Fitting a nanobody to the helices of a Sphingomonas globin

The site posed a problem of mixed chemistry: its helices displayed small hydrophobic side chains among arginines and acidic residues, so a binder had to cover nonpolar surface while accommodating charges of both signs. The target was a globin domain-containing protein from Sphingomonas, and the binder was a nanobody. All structures and binding effects described here were computed, not measured.

Target sequence: MNVSAEQAELIADSHARFSRMAEDYAALFYHRLFDRHPFARSLFPDDMTRQVIVFRASIDALVEAIDDLPSLRPTLADLARRHVQYGVKPHHYPQVGTVLIDTFDEMSPGGFPAETRAAWEALYADVARIMLAAAYPPA

Starting nanobody: QVQLVESGGGLVQAGGSLRLSCAASGFTSIPKVIYWYRQAPGKEREWVAAIFIVDGGTEYADSVKGRFTISRDNAKNTVYLQMNSLKPEDTAVYYCYVIASRFYWGQGTQVTVSA

Predicted structure:
Amino acid sequence: MNVSAEQAELIADSHARFSRMAEDYAALFYHRLFDRHPFARSLFPDDMTRQVIVFRASIDALVEAIDDLPSLRPTLADLARRHVQYGVKPHHYPQVGTVLIDTFDEMSPGGFPAETRAAWEALYADVARIMLAAAYPPA
Amino acid sequence: QVQLVESGGGLVQAGGSLRLSCAASGFTSIPKVIYWYRQAPGKEREWVAAIFIVDGGTEYADSVKGRFTISRDNAKNTVYLQMNSLKPEDTAVYYCYVIASRFYWGQGTQVTVSA
């Protein structure tokens, strides 16, 4: 895992800020995802209520466990395999990461510092690497 | 302390039925979604079913659709998996799994389906 203790603190602090806002960052994320990647829409039902709730809960739980990310490897593997059952492909992972972090940037009217963005990118890269390895193992 | 306790597993003949229970306690907030997963010997853990608390909706893996039913008793904070028309390939340890403030897994309950 490549997330440093300083990066974990930046993530926890910014996540707490986003969590207190009136706008649900998971709802904004899906709106932006479908705006930027219309073809992703076919992977999801017309009513997004369940997906927004579960995505929000998953990110919240991931941030809560940030000091012990290696312990989450089996859980992340299971999550990744479930996403294959929904039709998620490897090329979707970088798209999701970029949209998520851009959503946080857009929610930050006072600015989204470069080091805070780098911290979220490091976390997402670690999580995505574990998930992709589990979901799409070499033949 | 958060606990998820599965029960209701056992030995059953093919074509038979079992009802699994997942009793949840110690949560400070209501879970948003509750899942059943299973792990057969030598295989990776796989998703089986989900129930979404917001609307009571359910989803199932293709391998169990029409045979398994997930349901919830809000008064007892308990989720059930009714398993009908059981097959030997349903033999596995069954886990309940909750996303709440953290990712929580139960200890599992063994289901064995004999030919």

Numbering ran sequentially along each chain, not by an antibody scheme. Each step mutated the running best, initially the starting nanobody.

The first step, tyrosine in place of Lys32 in CDR1 and glycine in place of Ala100 in CDR3, was predicted to be harmful. Lys32 had rested against target Ile53, while Ala100 had grazed target Ala57 and Ala61. The variant could not be placed reliably, so its contacts were unknown.

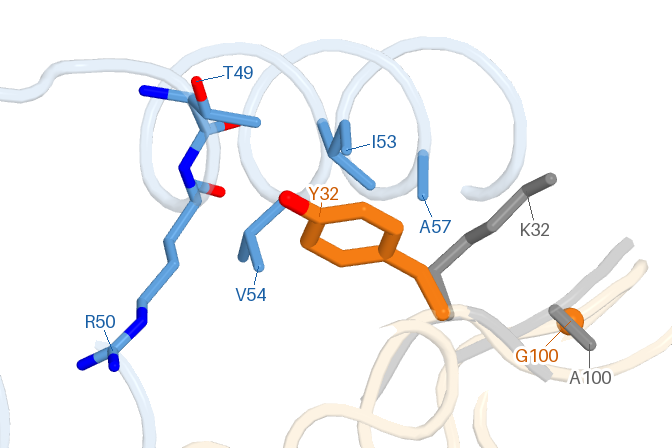
Tyrosine in place of Lys32 and glycine in place of Ala100, overlaid on the earlier pose, with old side chains gray, new ones orange, and target residues including Ile53 and Ala57 blue. Throughout, dashed lines are the polar contacts of just the one model drawn; only those that persist from model to model count as bonds in the text.

Next came leucine in place of Asp55 and threonine in place of Gly57 in CDR2, with alanine in place of Ile99 and isoleucine in place of Phe103 in CDR3. The result was inferior by the score. Asp55 had formed a salt bridge with target Arg50, Ile99 had covered target Ala57, and Phe103 had nestled among target Ser58, Ala61, Leu62, Leu72 and Thr75. No dependable pose emerged, perhaps because both charge and hydrophobic bulk were removed.

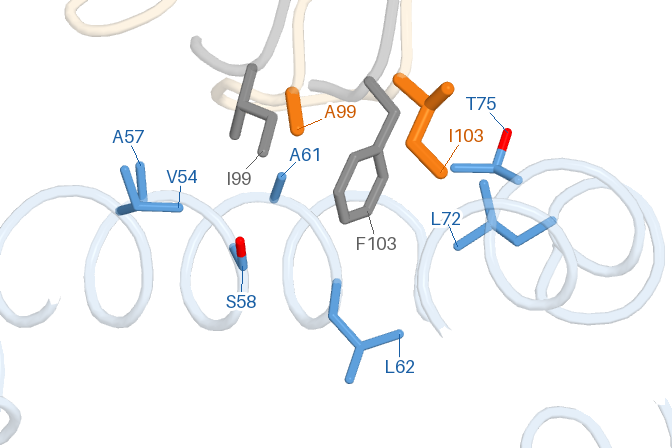
Isoleucine in place of Phe103 and alanine in place of Ile99, overlaid near target Ala57, Ala61 and Leu72.

Threonine in place of Asp55 with leucine in place of Ile99 was also predicted to be harmful. The binding arrangement was uncertain, but threonine could not supply a charge for target Arg50, and leucine's different branching may have suited target Ala57 less well.

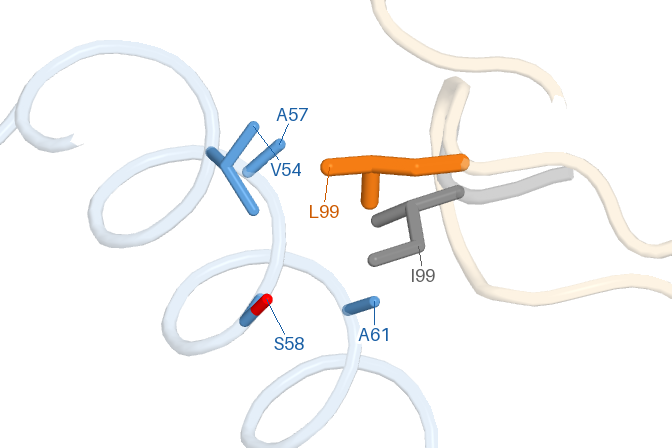
Leucine in place of Ile99, overlaid near target Val54, Ala57, Ser58 and Ala61.

The fourth step put tyrosine in place of Phe52, aspartate in place of Gly56 and tyrosine in place of Gly57 in CDR2, plus aspartate in place of Ser101 in CDR3. Superior by the score, it became the running best. Tyr52 preserved the packing against target Arg50 and Val54, and Tyr57 lay against that arginine, which glycine had only brushed. Asp56 made no stable contact and Asp101 only marginal ones. No single mutation could be credited.

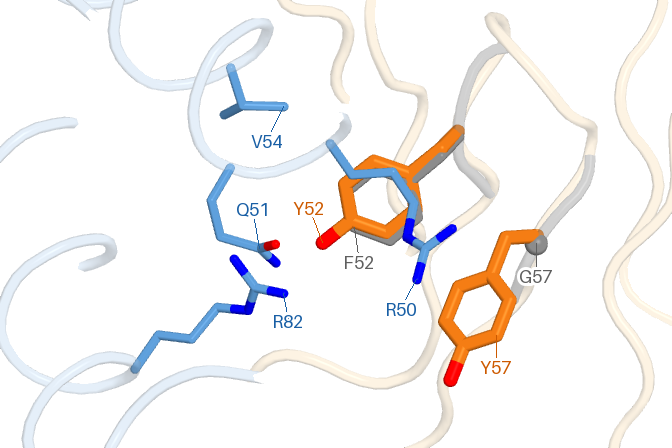
Tyrosines in place of Phe52 and Gly57, beside target Arg50, Gln51, Val54 and Arg82.

Glutamine in place of the binder's Val54, in CDR2, and histidine in place of Asp101 were inferior by the score. The valine had met target Ile53, whereas Asp101 had only skimmed the surface. A polar amide may have been a poor partner for isoleucine, though no reliable pose supported this.

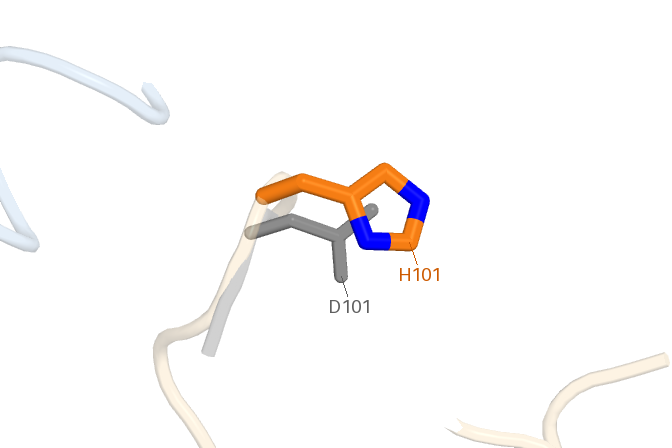
Histidine in place of Asp101, with no target residue near enough to be drawn.

Glutamate in place of Asp55 with tyrosine in place of Arg102, in CDR3, was predicted to be very harmful. The old residues had formed salt bridges with target Arg50 and Glu64, respectively. Lengthening the acid or introducing the ring could have disturbed the fit, but the new contacts were unresolved.

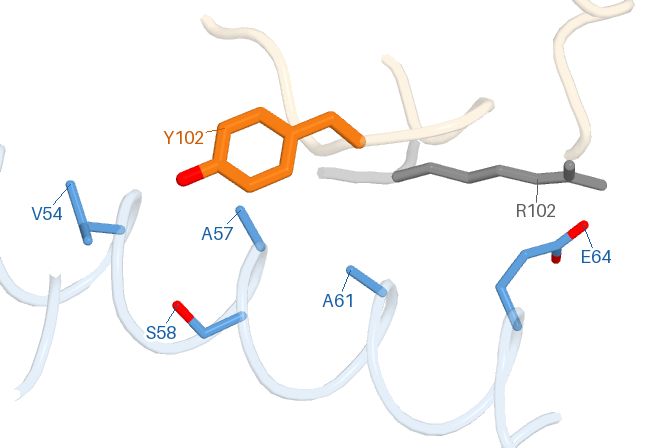
Tyrosine in place of Arg102, near target Ala57, Ala61 and Glu64.

A lone mutation in CDR1, aspartate in place of Val33, was far inferior by the score. Val33 had sat against target Val54, and the variant had no convincing pose. Burying a charge against that nonpolar side chain was the likely cost.

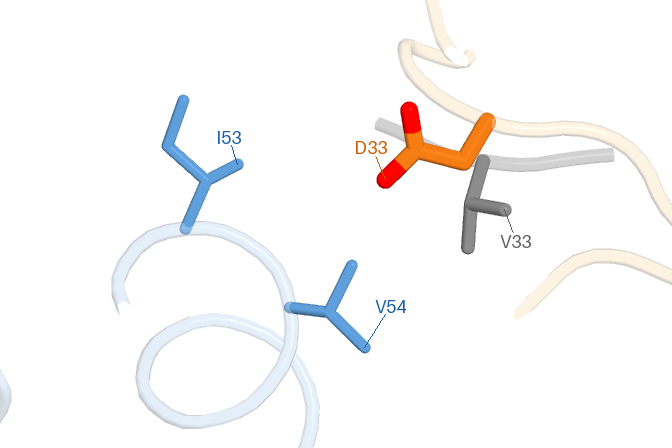
Aspartate in place of Val33, overlaid beside target Ile53 and Val54.

The eighth step, serine in place of Ile30 in CDR1 and leucine in place of Arg102, was predicted to be helpful and was carried forward. Position 30 had no consistent contact before or after. Leu102 still leaned on target Glu64 but gave up the salt bridge, so that pairing appeared dispensable. The contacts did not explain the gain.

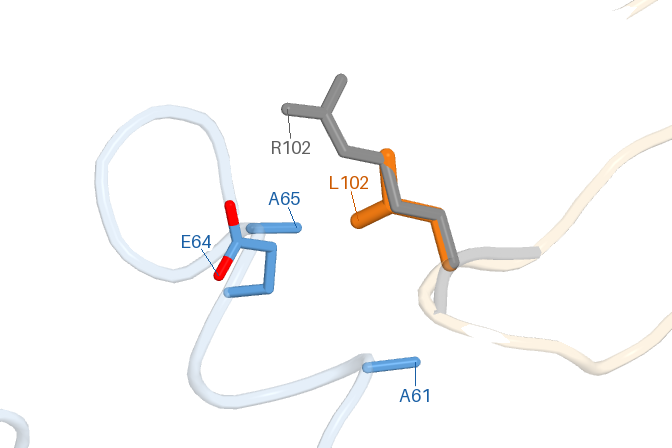
Leucine in place of Arg102, beside target Ala61, Glu64 and Ala65.

Two reversions, phenylalanine in place of Tyr52 and arginine in place of Leu102, left the design far inferior by the score. Tyr52 had touched target Arg50 and Val54, and Leu102 target Glu64. At least one evidently mattered, but the variant, which could not be positioned with confidence, did not separate them.

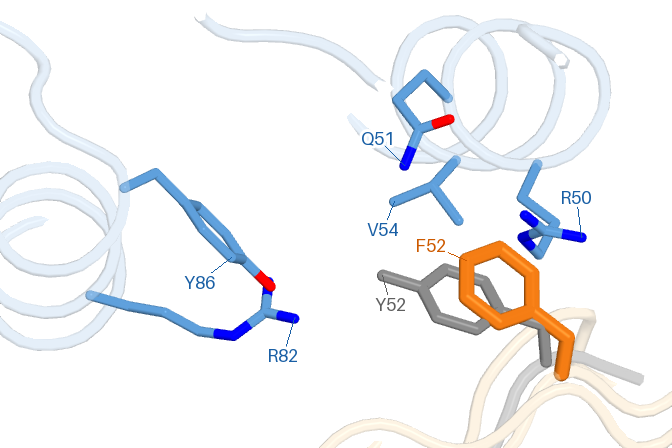
Phenylalanine in place of Tyr52, overlaid near target Arg50, Val54 and Tyr86.

Aspartate in place of Tyr57 with serine in place of Asp101 was predicted to be strongly harmful. This removed the ring beside target Arg50 and an acid that hardly reached the target. No trustworthy pose remained, although an acid near arginine might have seemed attractive.

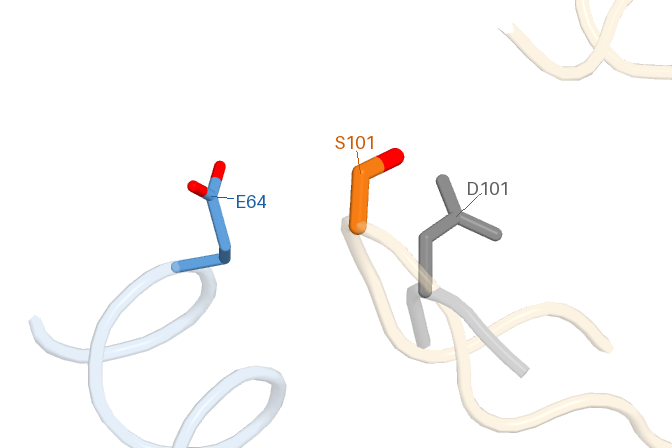
Serine in place of Asp101, near target Glu64.

Leucine in place of the binder's Val54 and asparagine in place of Tyr97, in CDR3, were superior by the score and entered the running best. Leu54 reached target Thr49 as well as Ile53, while Asn97 gave up tyrosine's contact with target Thr75. Elsewhere, target Arg82 gained a hydrogen bond from binder Tyr37 and lost its salt bridge with binder Glu59.

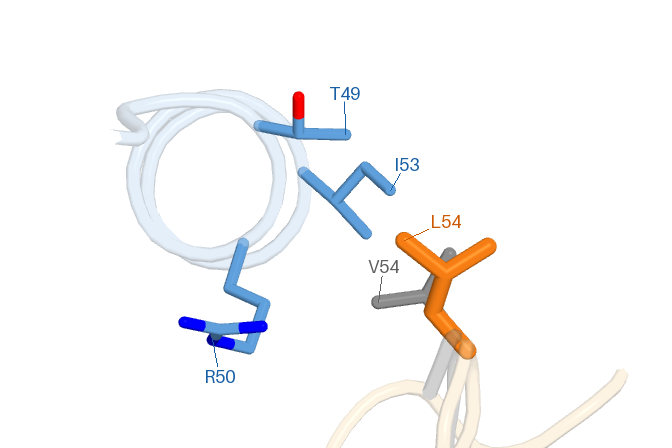
Leucine in place of binder Val54, beside target Thr49, Arg50 and Ile53.

The twelfth step restored valine in place of Leu54, which was predicted to be helpful and was kept. Valine held on to target Ile53 and released Thr49, so the extra contact had brought no evident advantage. This pointed to Asn97 as the source of the preceding gain.

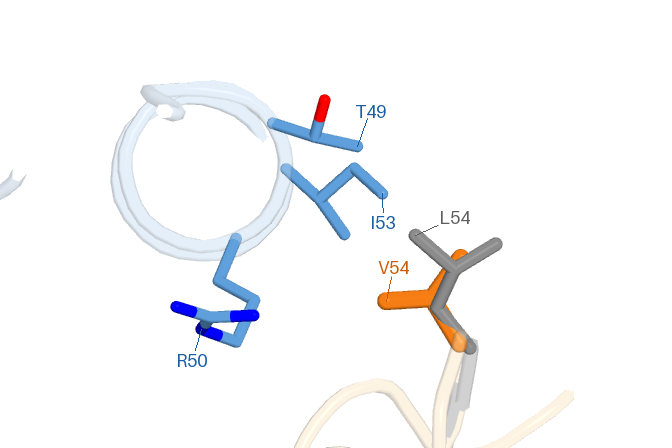
Valine in place of Leu54, beside target Thr49, Arg50 and Ile53.

With threonine in place of Val33 and isoleucine in place of Leu102, the design was far inferior by the score. The old side chains had met target Val54 and Glu64, respectively, and the new ones could not be reliably located. Polarity at position 33 may again have been costly, though altered branching at 102 could also have contributed.

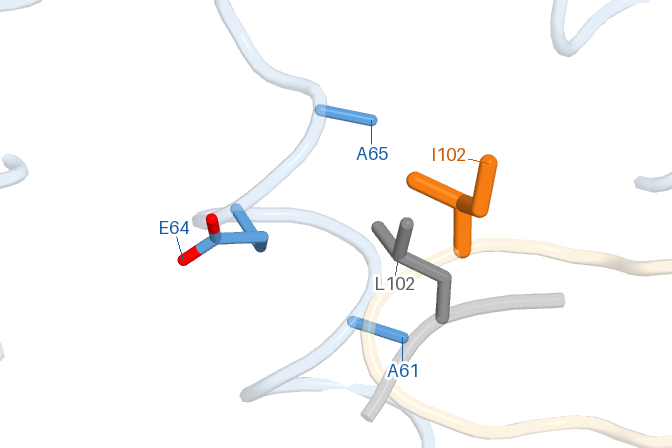
Isoleucine in place of Leu102, overlaid near target Ala61, Glu64 and Ala65.

Another step combined tryptophan in place of Tyr35 in CDR1, glutamate in place of Tyr57, and tyrosines in place of Asp101 and Phe103. It was predicted to be very harmful. Tyr35 had hydrogen-bonded to target Arg82, Tyr57 had flanked target Arg50, and Phe103 had occupied a largely nonpolar patch. Losing the hydrogen bond or burying a hydroxyl could have hurt, but no clear pose showed this.

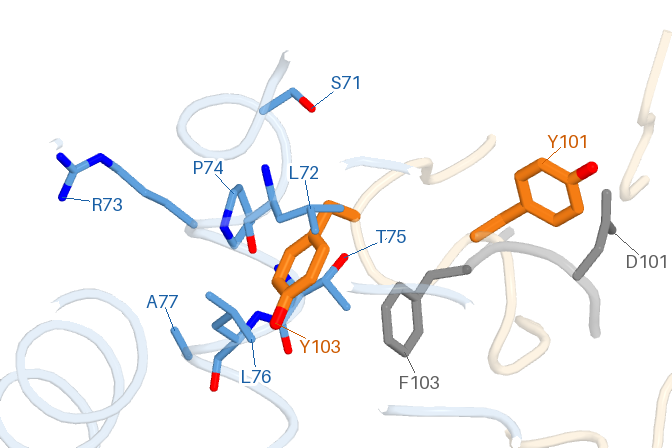
Tyrosines in place of Phe103 and Asp101, overlaid near target Leu72, Thr75 and their neighbors.

Proline in place of Glu59, in CDR2, and aspartate in place of Leu102 proved far inferior by the score. Position 59 lost a faint contact with target Tyr86, and Asp102 left target Glu64, merely grazing Ala61. Repulsion between the acids was plausible, as was backbone strain from proline.

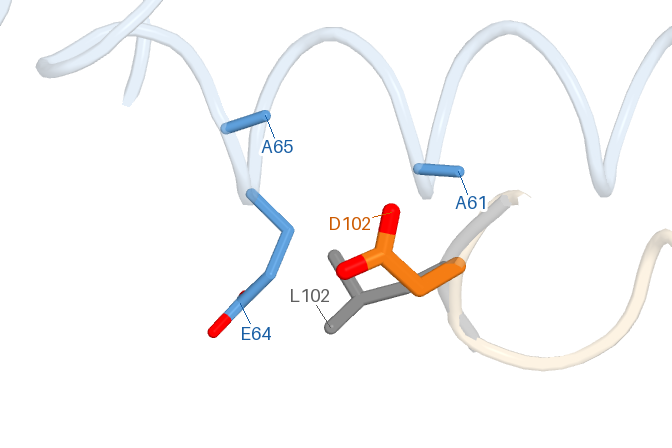
Aspartate in place of Leu102, near target Ala61, Glu64 and Ala65.

Glycine in place of Tyr57 was predicted to be harmless but no improvement, so the running best stood. Contact with target Arg50 dwindled at this position, while binder Val54 picked up target Thr49. The ring therefore seemed unnecessary, and its removal alone was unlikely to explain the earlier losses.

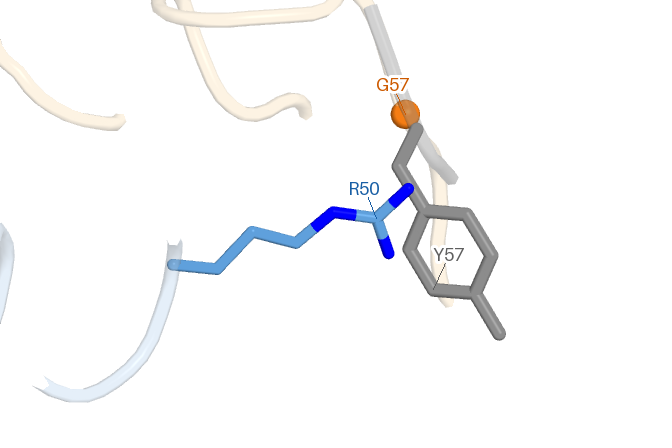
Glycine in place of Tyr57, beside target Arg50.

The overall best came from the twelfth step and carried Ser30, Tyr52, Asp56, Tyr57, Asn97, Asp101 and Leu102. It was far superior to the start by the score, with a confidently modelled interface.

Final nanobody: QVQLVESGGGLVQAGGSLRLSCAASGFTSSPKVIYWYRQAPGKEREWVAAIYIVDDYTEYADSVKGRFTISRDNAKNTVYLQMNSLKPEDTAVYYCNVIADLFYWGQGTQVTVSA

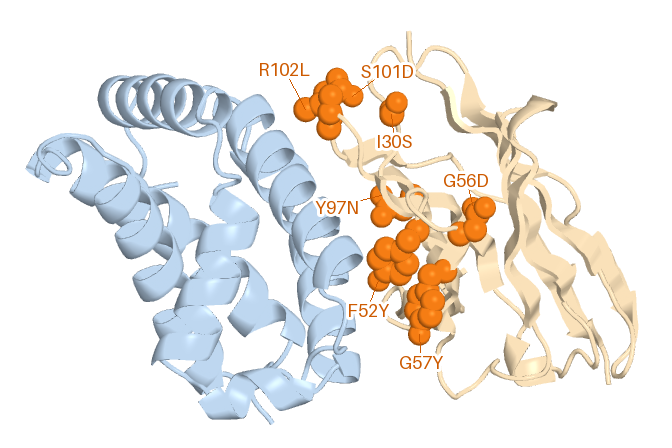
The final complex, with the target pale blue, the binder pale orange, and side chains that differ from the start as orange spheres.

The predictions favored a binder with a nonpolar center: Val33 against target Val54, binder Val54 against target Ile53, Ile99 on target Ala57, and Phe103 among target Ser58, Ala61, Leu72 and Thr75. Around it, binder Tyr52 and Asp55 offered a ring and an acid to target Arg50, and Tyr35 hydrogen-bonded to target Arg82. The framework supplied further contacts, never tested by mutation: Tyr37 and Trp47 with target Arg82, Glu44 with target Arg81, Arg45 with target Asp78, and Trp105 with target Thr75.

The clearest predicted preferences in the binder were valine over aspartate at 33, valine over leucine at 54, and asparagine over tyrosine at 97, while 57 accepted tyrosine or glycine. Evidence from combined mutations was less certain, but it favored keeping Tyr52, Asp55, Ile99, Leu102 and Phe103, and avoiding polar side chains at 33 and 54 and acids at 57 and 102.